# Mutating a minibinder against a Cytophagales nucleotidyl transferase domain

The starting design was a 77-residue minibinder with two main helices joined by a loop. Its target was a polymerase nucleotidyl transferase domain-containing protein from Cytophagales.

Target: MKATTIDREFILETLRAIRDRLRTEFGIERIGLYGSFARNEQTEKSDIDLVYELAVGRHLVWQEKDRLYRILRRRLHRKIDLVNQEIMNPFVSYYMRKDVIYV

Starting design: VTKEQLERFIKRYIEDGKKVARDPKSMLKTIASGSEVMGLSPKEFFEIFLKWYNKVMEERKREFEELKKLAKEVASQ

In silico complex, binder last:
């Protein structure tokens, strides 16, 4: 018996549930799901692709990035590719903008 | 900071470095592919790529300084 299916809706609900925590603890203004999960094209091996945007002037030190990743990893149960929008590869950004879903 | 946390930082820092283009041949392929996909001239894409590259290098420089500080902290334990 599987209690949880890891799909787009599960991920979005999870991000929505912790959105206030992400804002207050990390200064995250927006977080979005993109890639295969956003398109419902994921496989058993797919990583969850997340992009976040920080409040103006906010930077995360490594300990904050590690904590953020571990919070998300624990709740989503899959390997996560987590990236700050400001330093996203422009090639990736181009494709991400076509399917991203922000919470 | 624990030794485990520092090891995770080092691992992540190294892995992130692998995502940045490291050789001329790889950079040329990235520029050509991006130019073609986005409908930009190679020059236009190269300028966008350089802005991104500079932002990444600034972030990596900041992270390296953090890594040095944490390494000194752990060494003093």
């Amino acid at each position: 018996m599987k209690a949880t299916t890891i799909d787009r809706e599960f991920i979005l609900e999870t991000l929505r549930a912790i959105r206030d925590r992400l804002r207050t603890e990390f200064g995250i203004e927006r977080i979005g799901l993109y890639g295969s999960f956003a398109r419902n094209e994921q496989t058993e091996k797919s990583d969850i692709d997340l992009v976040y945007e920080l409040a103006v002037g906010r930077h995360l030190v490594w300990q904050e990035k590690d904590r953020l990743y571990r919070i998300l990893r624990r709740r989503l149960h899959r390997k996560i590719d987590l990236v700050n929008q400001e330093i996203m590869n422009p090639f990736v950004s181009y494709y991400m903008r076509k399917d991203v879903i922000y919470v | 900071v624990t030794k485990e946390q520092l090891e995770r930082f080092i691992k992540r820092y190294i892995e992130d470095g692998k995502k940045v283009a490291r050789d001329p041949k790889s950079m040329l392929k990235t520029i050509a592919s991006g130019s073609e996909v986005m409908g930009l001239s190679p020059k236009e894409f190269f300028e966008i790529f350089l802005k991104w590259y500079n932002k990444v290098m600034e972030e990596r420089k900041r992270e390296f300084e953090e890594l040095k500080k944490l390494a000194k902290e752990v060494a003093s334990q």

The design sat across two target patches. At one, binder Gln5, Arg8, Phe9 and Glu66 gathered around the target's helical Trp62. At the other, binder Ile48 and Trp52 lay against the target surface from Ile87 to Pro90, while Ser33, Val37 and Met38 met an aromatic group formed by target Phe91, Tyr94 and Tyr95. Salt bridges reached target Lys65, Asp66 and Glu86.

Every structure and change in binding described here came from computer prediction, without laboratory measurement. In each round, a script made one mutation in the reference, meaning the best-ranked binder up to that point.

## Round 1: p.Gly34Val

The loop mutation p.Gly34Val ranked worse than the starting design and was dropped. Glycine had only grazed target Phe91. Valine made fuller contact, but neighbouring binder Ser33 lost its hold on that ring. A branched side chain may have restricted a loop that benefited from glycine's flexibility.

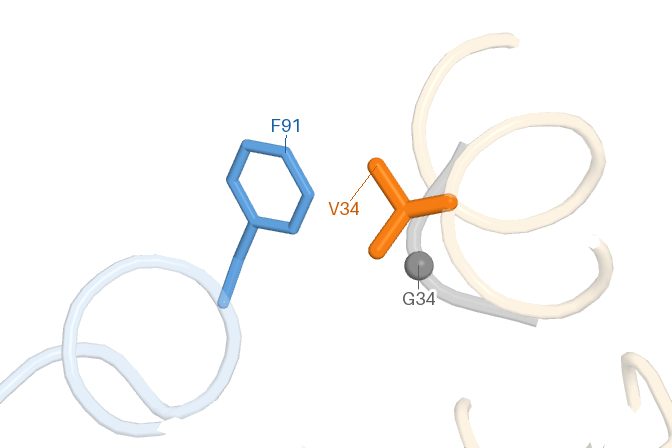
Binder p.Gly34Val near target Phe91, with the old side chain in gray, the new one in orange and target residues in blue. Dashes in these pictures mark polar contacts in a single prediction; the description keeps to bonds found in a majority of the models.

## Round 2: p.Met38Leu

Also in the loop, p.Met38Leu was predicted to destabilize the complex severely and was discarded. Methionine had rested against target Tyr94, whereas the variant could not be placed reliably on the target. Both residues are hydrophobic, so methionine's longer, unbranched shape probably mattered.

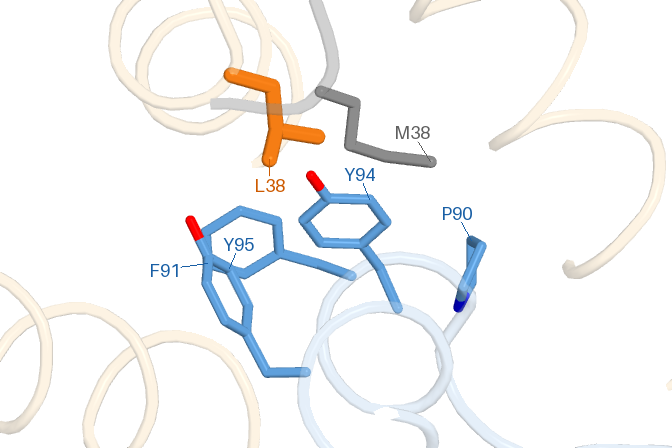
Binder p.Met38Leu with target Pro90, Phe91, Tyr94 and Tyr95.

## Round 3: p.Glu59Lys

In helix 2, p.Glu59Lys was expected to give a weaker binder, so the reference stayed. A salt bridge to target Lys65 became a close pairing of positive charges, and binder Ser33 lost contact with target Phe91. Repulsion plausibly outweighed the lysine's new contact with target Ile87.

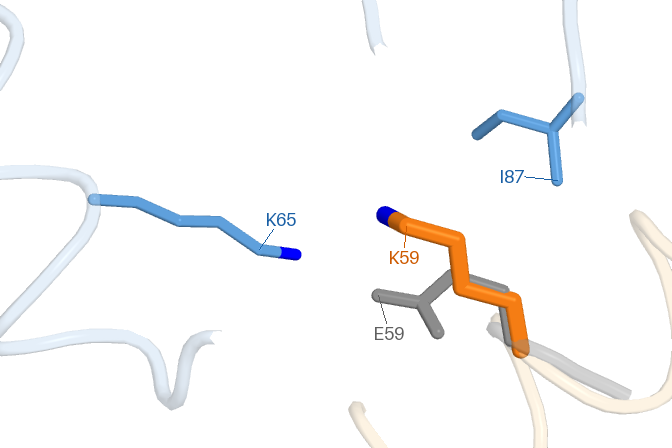
Binder p.Glu59Lys with target Lys65 and Ile87.

## Round 4: p.Glu63Gln

One turn along helix 2, p.Glu63Gln was predicted to boost binding and became the reference. Glutamate had formed a salt bridge with target Lys65. Glutamine instead lay against target Trp62, with a backbone hydrogen bond between the two residues. Binder Trp52 also gained a hydrogen bond to the backbone of target Met88, and binder Val56 reached target Ile87. Removing the charge apparently let the helix settle against the tryptophan, a better arrangement than the ion pair.

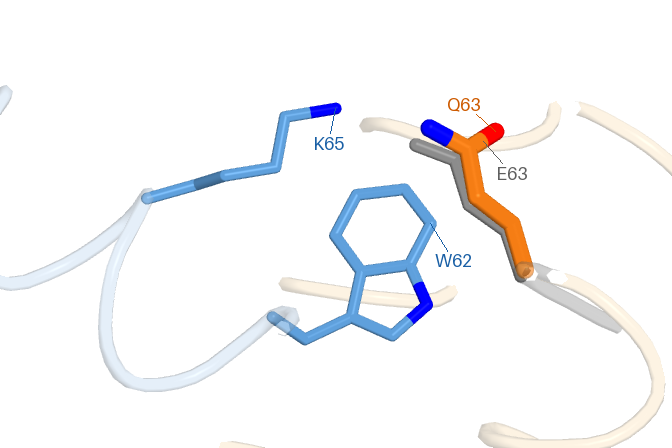
Binder p.Glu63Gln with target Trp62 and Lys65.

## Round 5: p.Arg62Lys

The helix 2 mutation p.Arg62Lys ranked far worse and was not kept. Arginine had leaned on His59 in a target loop, but with lysine the binder's position became uncertain. Since the charge was preserved, arginine's reach or flat guanidinium group may have counted, although one contact hardly explained so large a drop.

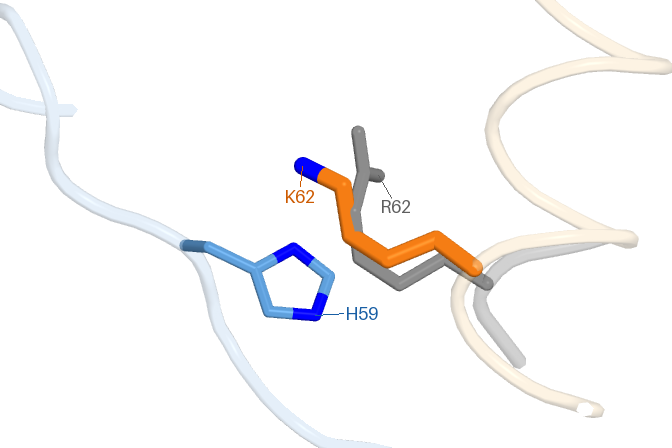
Binder p.Arg62Lys with target His59.

## Round 6: p.Trp52Gln

With p.Trp52Gln in helix 2, predicted binding diminished sharply, and tryptophan was retained. It had covered target Ile87, Met88, Asn89 and Pro90, hydrogen-bonding to the backbone of the first two. The variant had no dependable placement. Glutamine can donate hydrogen bonds too, but presumably could not replace the broad ring surface.

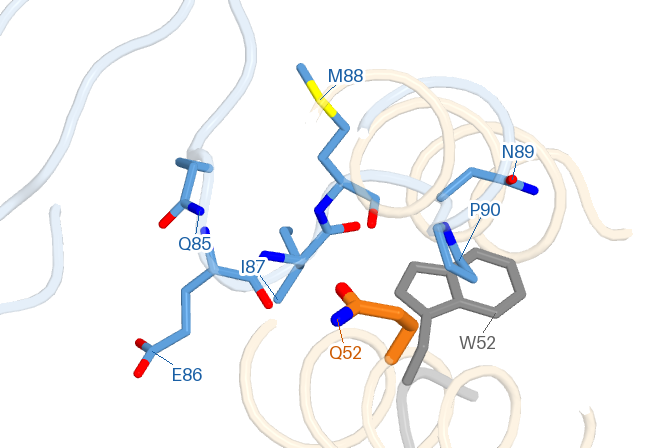
Binder p.Trp52Gln, overlaid on the earlier design's pose, with target Gln85 through Pro90.

## Round 7: p.Leu67Pro

Further along helix 2, p.Leu67Pro was expected to make a much weaker binder and was set aside. Leucine had touched target Trp62, while proline left no trustworthy model of the complex. Proline lacks the backbone hydrogen a helix needs, so it may have distorted this segment as well as removing leucine's fit.

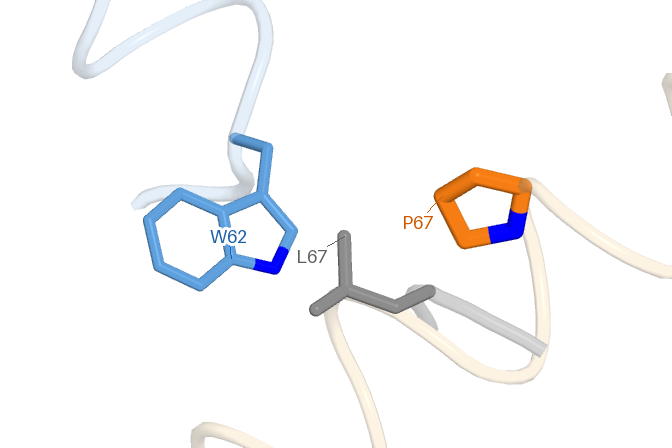
Binder p.Leu67Pro, overlaid on the earlier design's pose, with target Trp62.

## Round 8: p.Phe45Gln

Early in helix 2, p.Phe45Gln was predicted to stabilize the complex, and it joined p.Glu63Gln in the new reference. Phenylalanine had contacted target Pro90, whereas glutamine met target Phe91. Binder Met27 now reached Pro90, binder Asp23 hydrogen-bonded to target Asn89, and binder Val1 touched target Gln63.

In exchange, binder Val37 left target Tyr94 and Tyr95, and binder Val56 left target Ile87. Removing the bulky ring may have allowed helix 1 to sit more favorably on this patch.

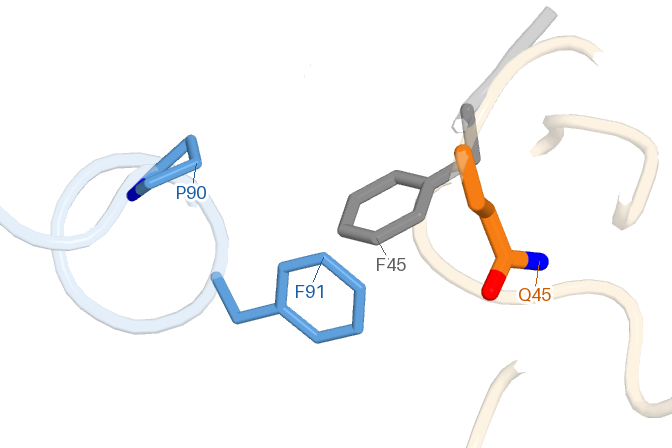
Binder p.Phe45Gln with target Pro90 and Phe91.

## Round 9: p.Phe9Ile

In helix 1, p.Phe9Ile ranked about level with the reference, which stayed in place. Phenylalanine had touched target Trp62, Gln63 and Asp66, while isoleucine kept only Trp62, and binder Leu67 lost that ring. Binder Gln5 gained a hydrogen bond to target Asp66, and binder Arg8 and Arg12 met target Arg70 and Tyr69, respectively. A smaller hydrophobic residue seemed adequate, perhaps because its neighbours compensated.

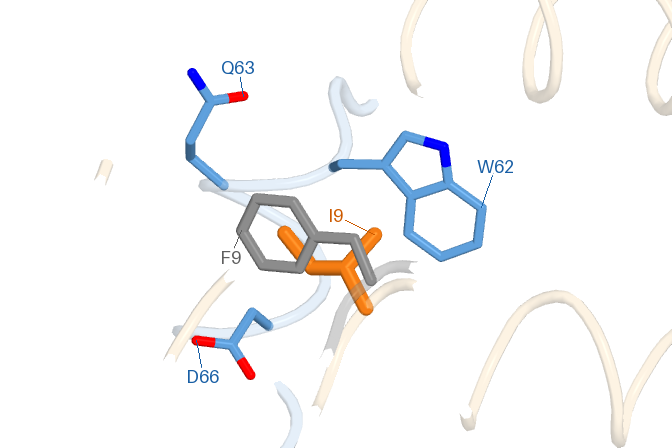
Binder p.Phe9Ile with target Trp62, Gln63 and Asp66.

## Round 10: p.Val37Ile

Predicted binding was essentially unchanged by the loop mutation p.Val37Ile, so valine remained. Both side chains rested on target Phe91, and binder Lys55 added a contact with target Glu86. The extra carbon apparently fitted without offering any advantage.

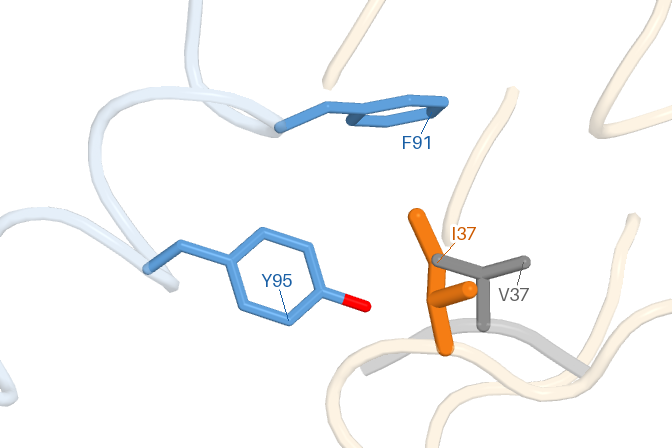
Binder p.Val37Ile with target Phe91 and Tyr95.

## Round 11: p.Glu4Lys

Near the start of helix 1, p.Glu4Lys made no appreciable difference to the ranking and was not adopted. Neither residue consistently touched the target, which probably explained why even a charge reversal was tolerated.

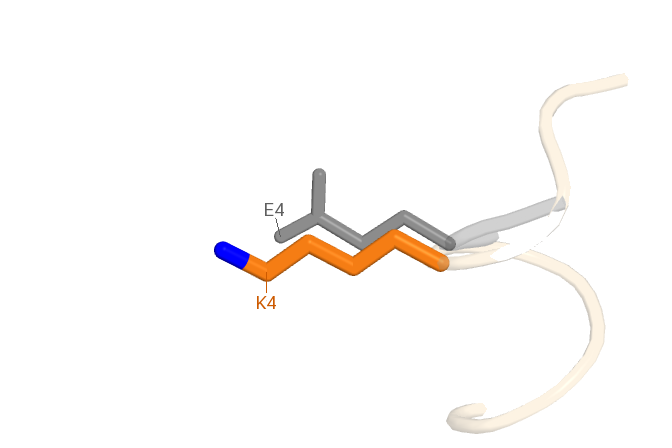
Binder p.Glu4Lys, with no target residue near enough to draw.

## Round 12: p.Leu40Lys

The loop mutation p.Leu40Lys was expected to bind about as well as the reference and did not replace it. Neither leucine nor lysine made lasting contact with the target. Binder Arg12 picked up target Tyr69, with no evident benefit.

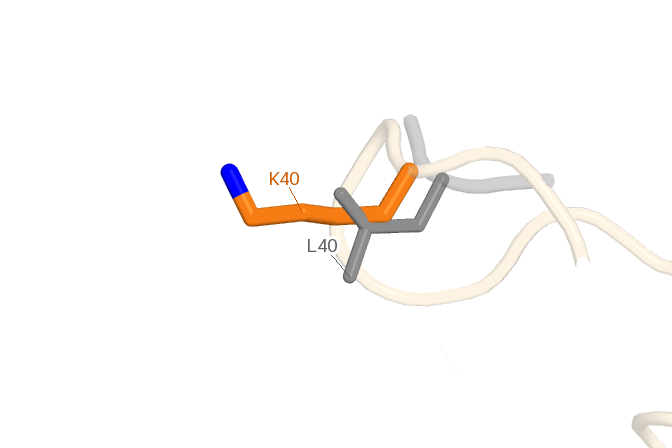
Binder p.Leu40Lys, with no target residue within drawing range.

## Round 13: p.Phe9Pro

Back in helix 1, p.Phe9Pro ranked far worse and was rejected. Proline still touched target Trp62 but lost target Gln63 and Asp66, and binder Val1 also left that glutamine. Isoleucine had lost the same two contacts at position 9 without penalty, so disruption of the helix was the likelier cause.

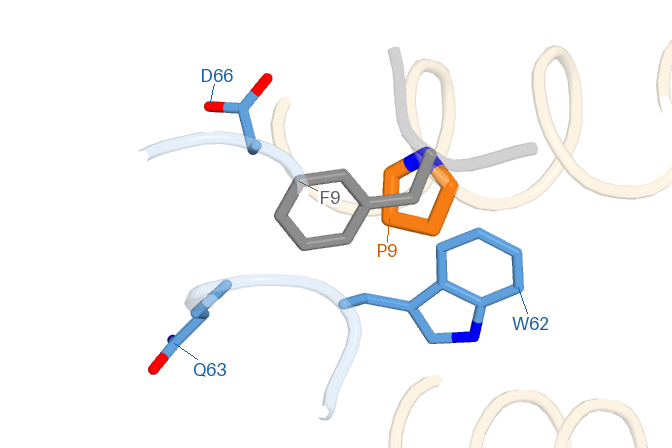
Binder p.Phe9Pro with target Trp62, Gln63 and Asp66.

## Round 14: p.Arg12Leu

The helix 1 mutation p.Arg12Leu was predicted to diminish binding, leaving the reference unchanged. Leucine touched target Trp62, as arginine had. Binder Asp16 even gained a salt bridge with target Lys65, and binder Arg62 a hydrogen bond to the backbone of target Leu60. These contacts did not explain the decline, though arginine may have offered the ring a cation–π interaction that leucine could not.

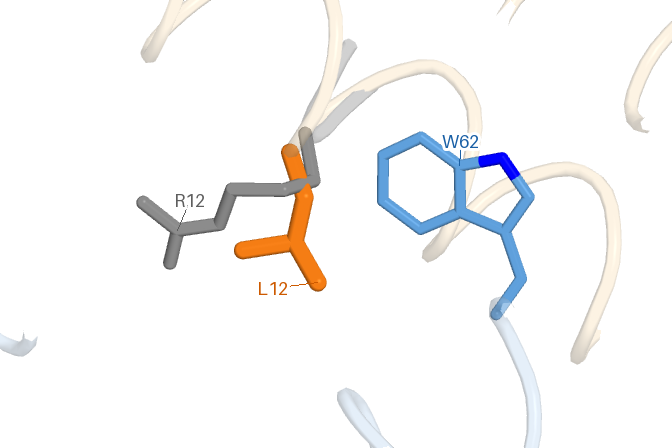
Binder p.Arg12Leu with target Trp62.

## Round 15: p.Phe9Arg

A weaker binder was expected from p.Phe9Arg, so phenylalanine stayed in helix 1. Arginine kept the contact with target Trp62 and formed a salt bridge with target Asp66, but both it and binder Val1 lost target Gln63. Binder Lys55 and Val56 added contacts with target Glu86 and Ile87, respectively. Taken with the isoleucine and proline results, this suggested that position 9 preferred a hydrophobic residue compatible with a helix.

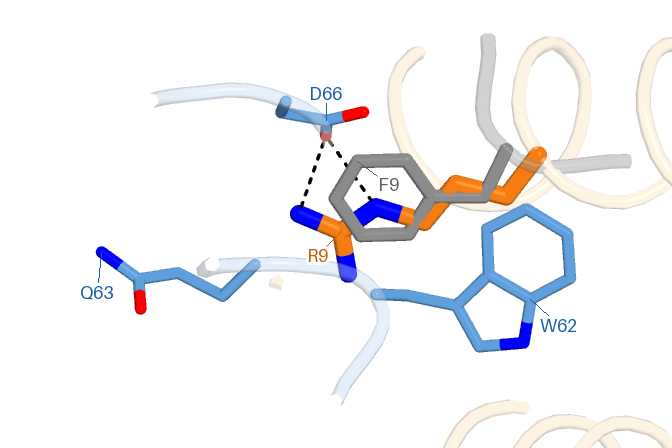
Binder p.Phe9Arg with target Trp62, Gln63 and Asp66.

## Round 16: p.Gln63Glu

Restoring the original helix 2 residue with p.Gln63Glu was predicted to destabilize the complex, and glutamine was kept. Binder positions 59 and 63 both regained salt bridges to target Lys65, but position 63 lost its contact and hydrogen bond with target Trp62. Binder Val1 and Phe9 left target Gln63, and Phe9 also left target Asp66. As in round 4, the fit around the tryptophan seemed to matter more than charge pairing.

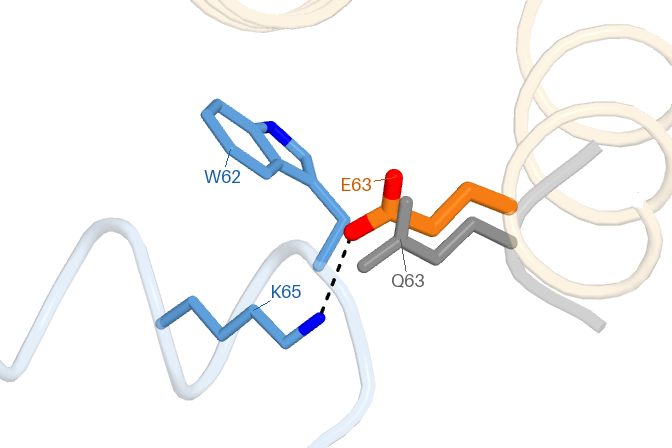
Binder p.Gln63Glu with target Trp62 and Lys65.

## Round 17: p.Glu66Arg

In helix 2, p.Glu66Arg ranked worse and was abandoned. Glutamate had nestled against target Val61 and Trp62, hydrogen-bonding to the latter's backbone, whereas arginine only brushed them. Binder Arg62 also lost target His59, while binder Arg12 gained target Tyr69. Arginine's side chain cannot accept a hydrogen bond from a backbone amide, which likely contributed.

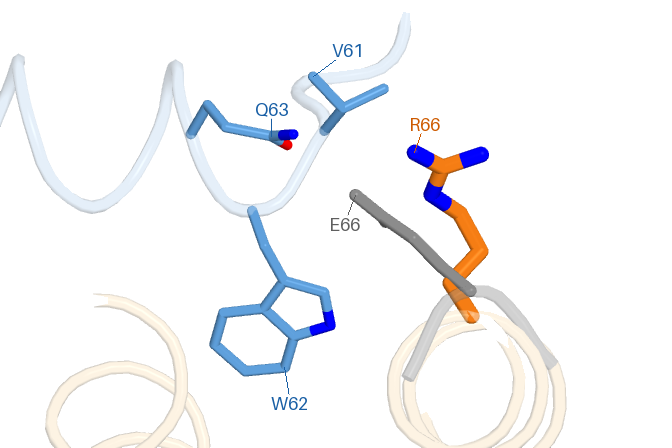
Binder p.Glu66Arg with target Val61, Trp62 and Gln63.

## Round 18: p.Leu67Phe

The helix 2 mutation p.Leu67Phe was predicted to diminish binding greatly, and leucine remained. Unlike leucine, phenylalanine did not stay in contact with target Trp62 or any other target residue. Binder Val1 and Phe9 lost target Gln63, and Phe9 lost target Asp66, although binder Gln5 gained target Trp62 and binder Val37 gained target Tyr95. The larger ring may have disturbed the local fit, so leucine's size and suitability for a helix both appeared important.

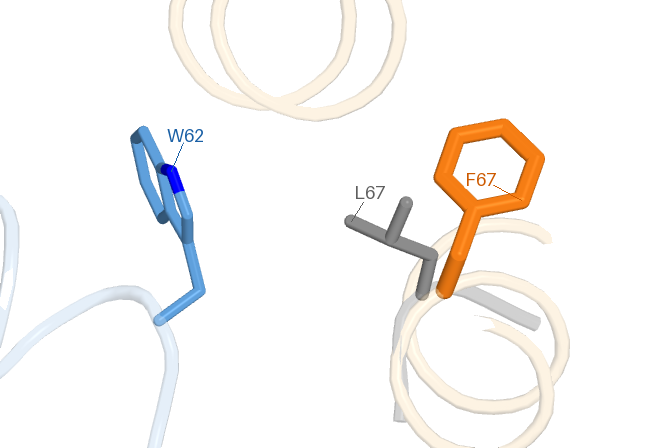
Binder p.Leu67Phe with target Trp62.

## What the predictions favored

The best design carried p.Phe45Gln and p.Glu63Gln. It ranked far better than the start, and its interface was predicted with confidence.

Final design: VTKEQLERFIKRYIEDGKKVARDPKSMLKTIASGSEVMGLSPKEQFEIFLKWYNKVMEERKRQFEELKKLAKEVASQ

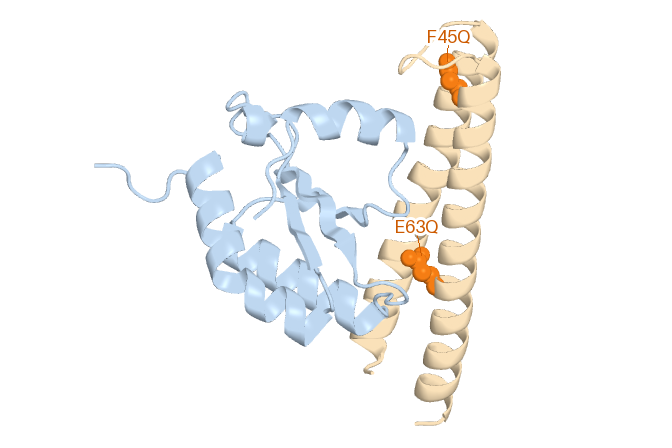
The final complex, with the target in pale blue, the binder in pale orange and side chains that differ from the start as orange spheres.

The predictions favored a close fit around target Trp62. On the binder, that meant hydrophobic Phe or Ile at position 9, Arg at 12, neutral Gln at 63, hydrogen-bond-accepting Glu at 66 and Leu at 67, with Arg62 beside target His59.

At the other patch, they favored the broad ring of binder Trp52 over target Ile87 to Pro90, flexible Met38 against target Phe91 and Tyr94, Gly at 34, and Gln over Phe at 45. Binder position 37 accepted Val or Ile, while positions 4 and 40, away from the interface, tolerated lysine.

The changes to avoid were proline in the contacting helices, extra bulk at binder positions 34 and 67, and positive charge at 9, 59 or 66. Even conservative swaps at 38 and 62 were costly, and salt bridges to target Lys65 did not make up for a poorer modelled fit against target Trp62.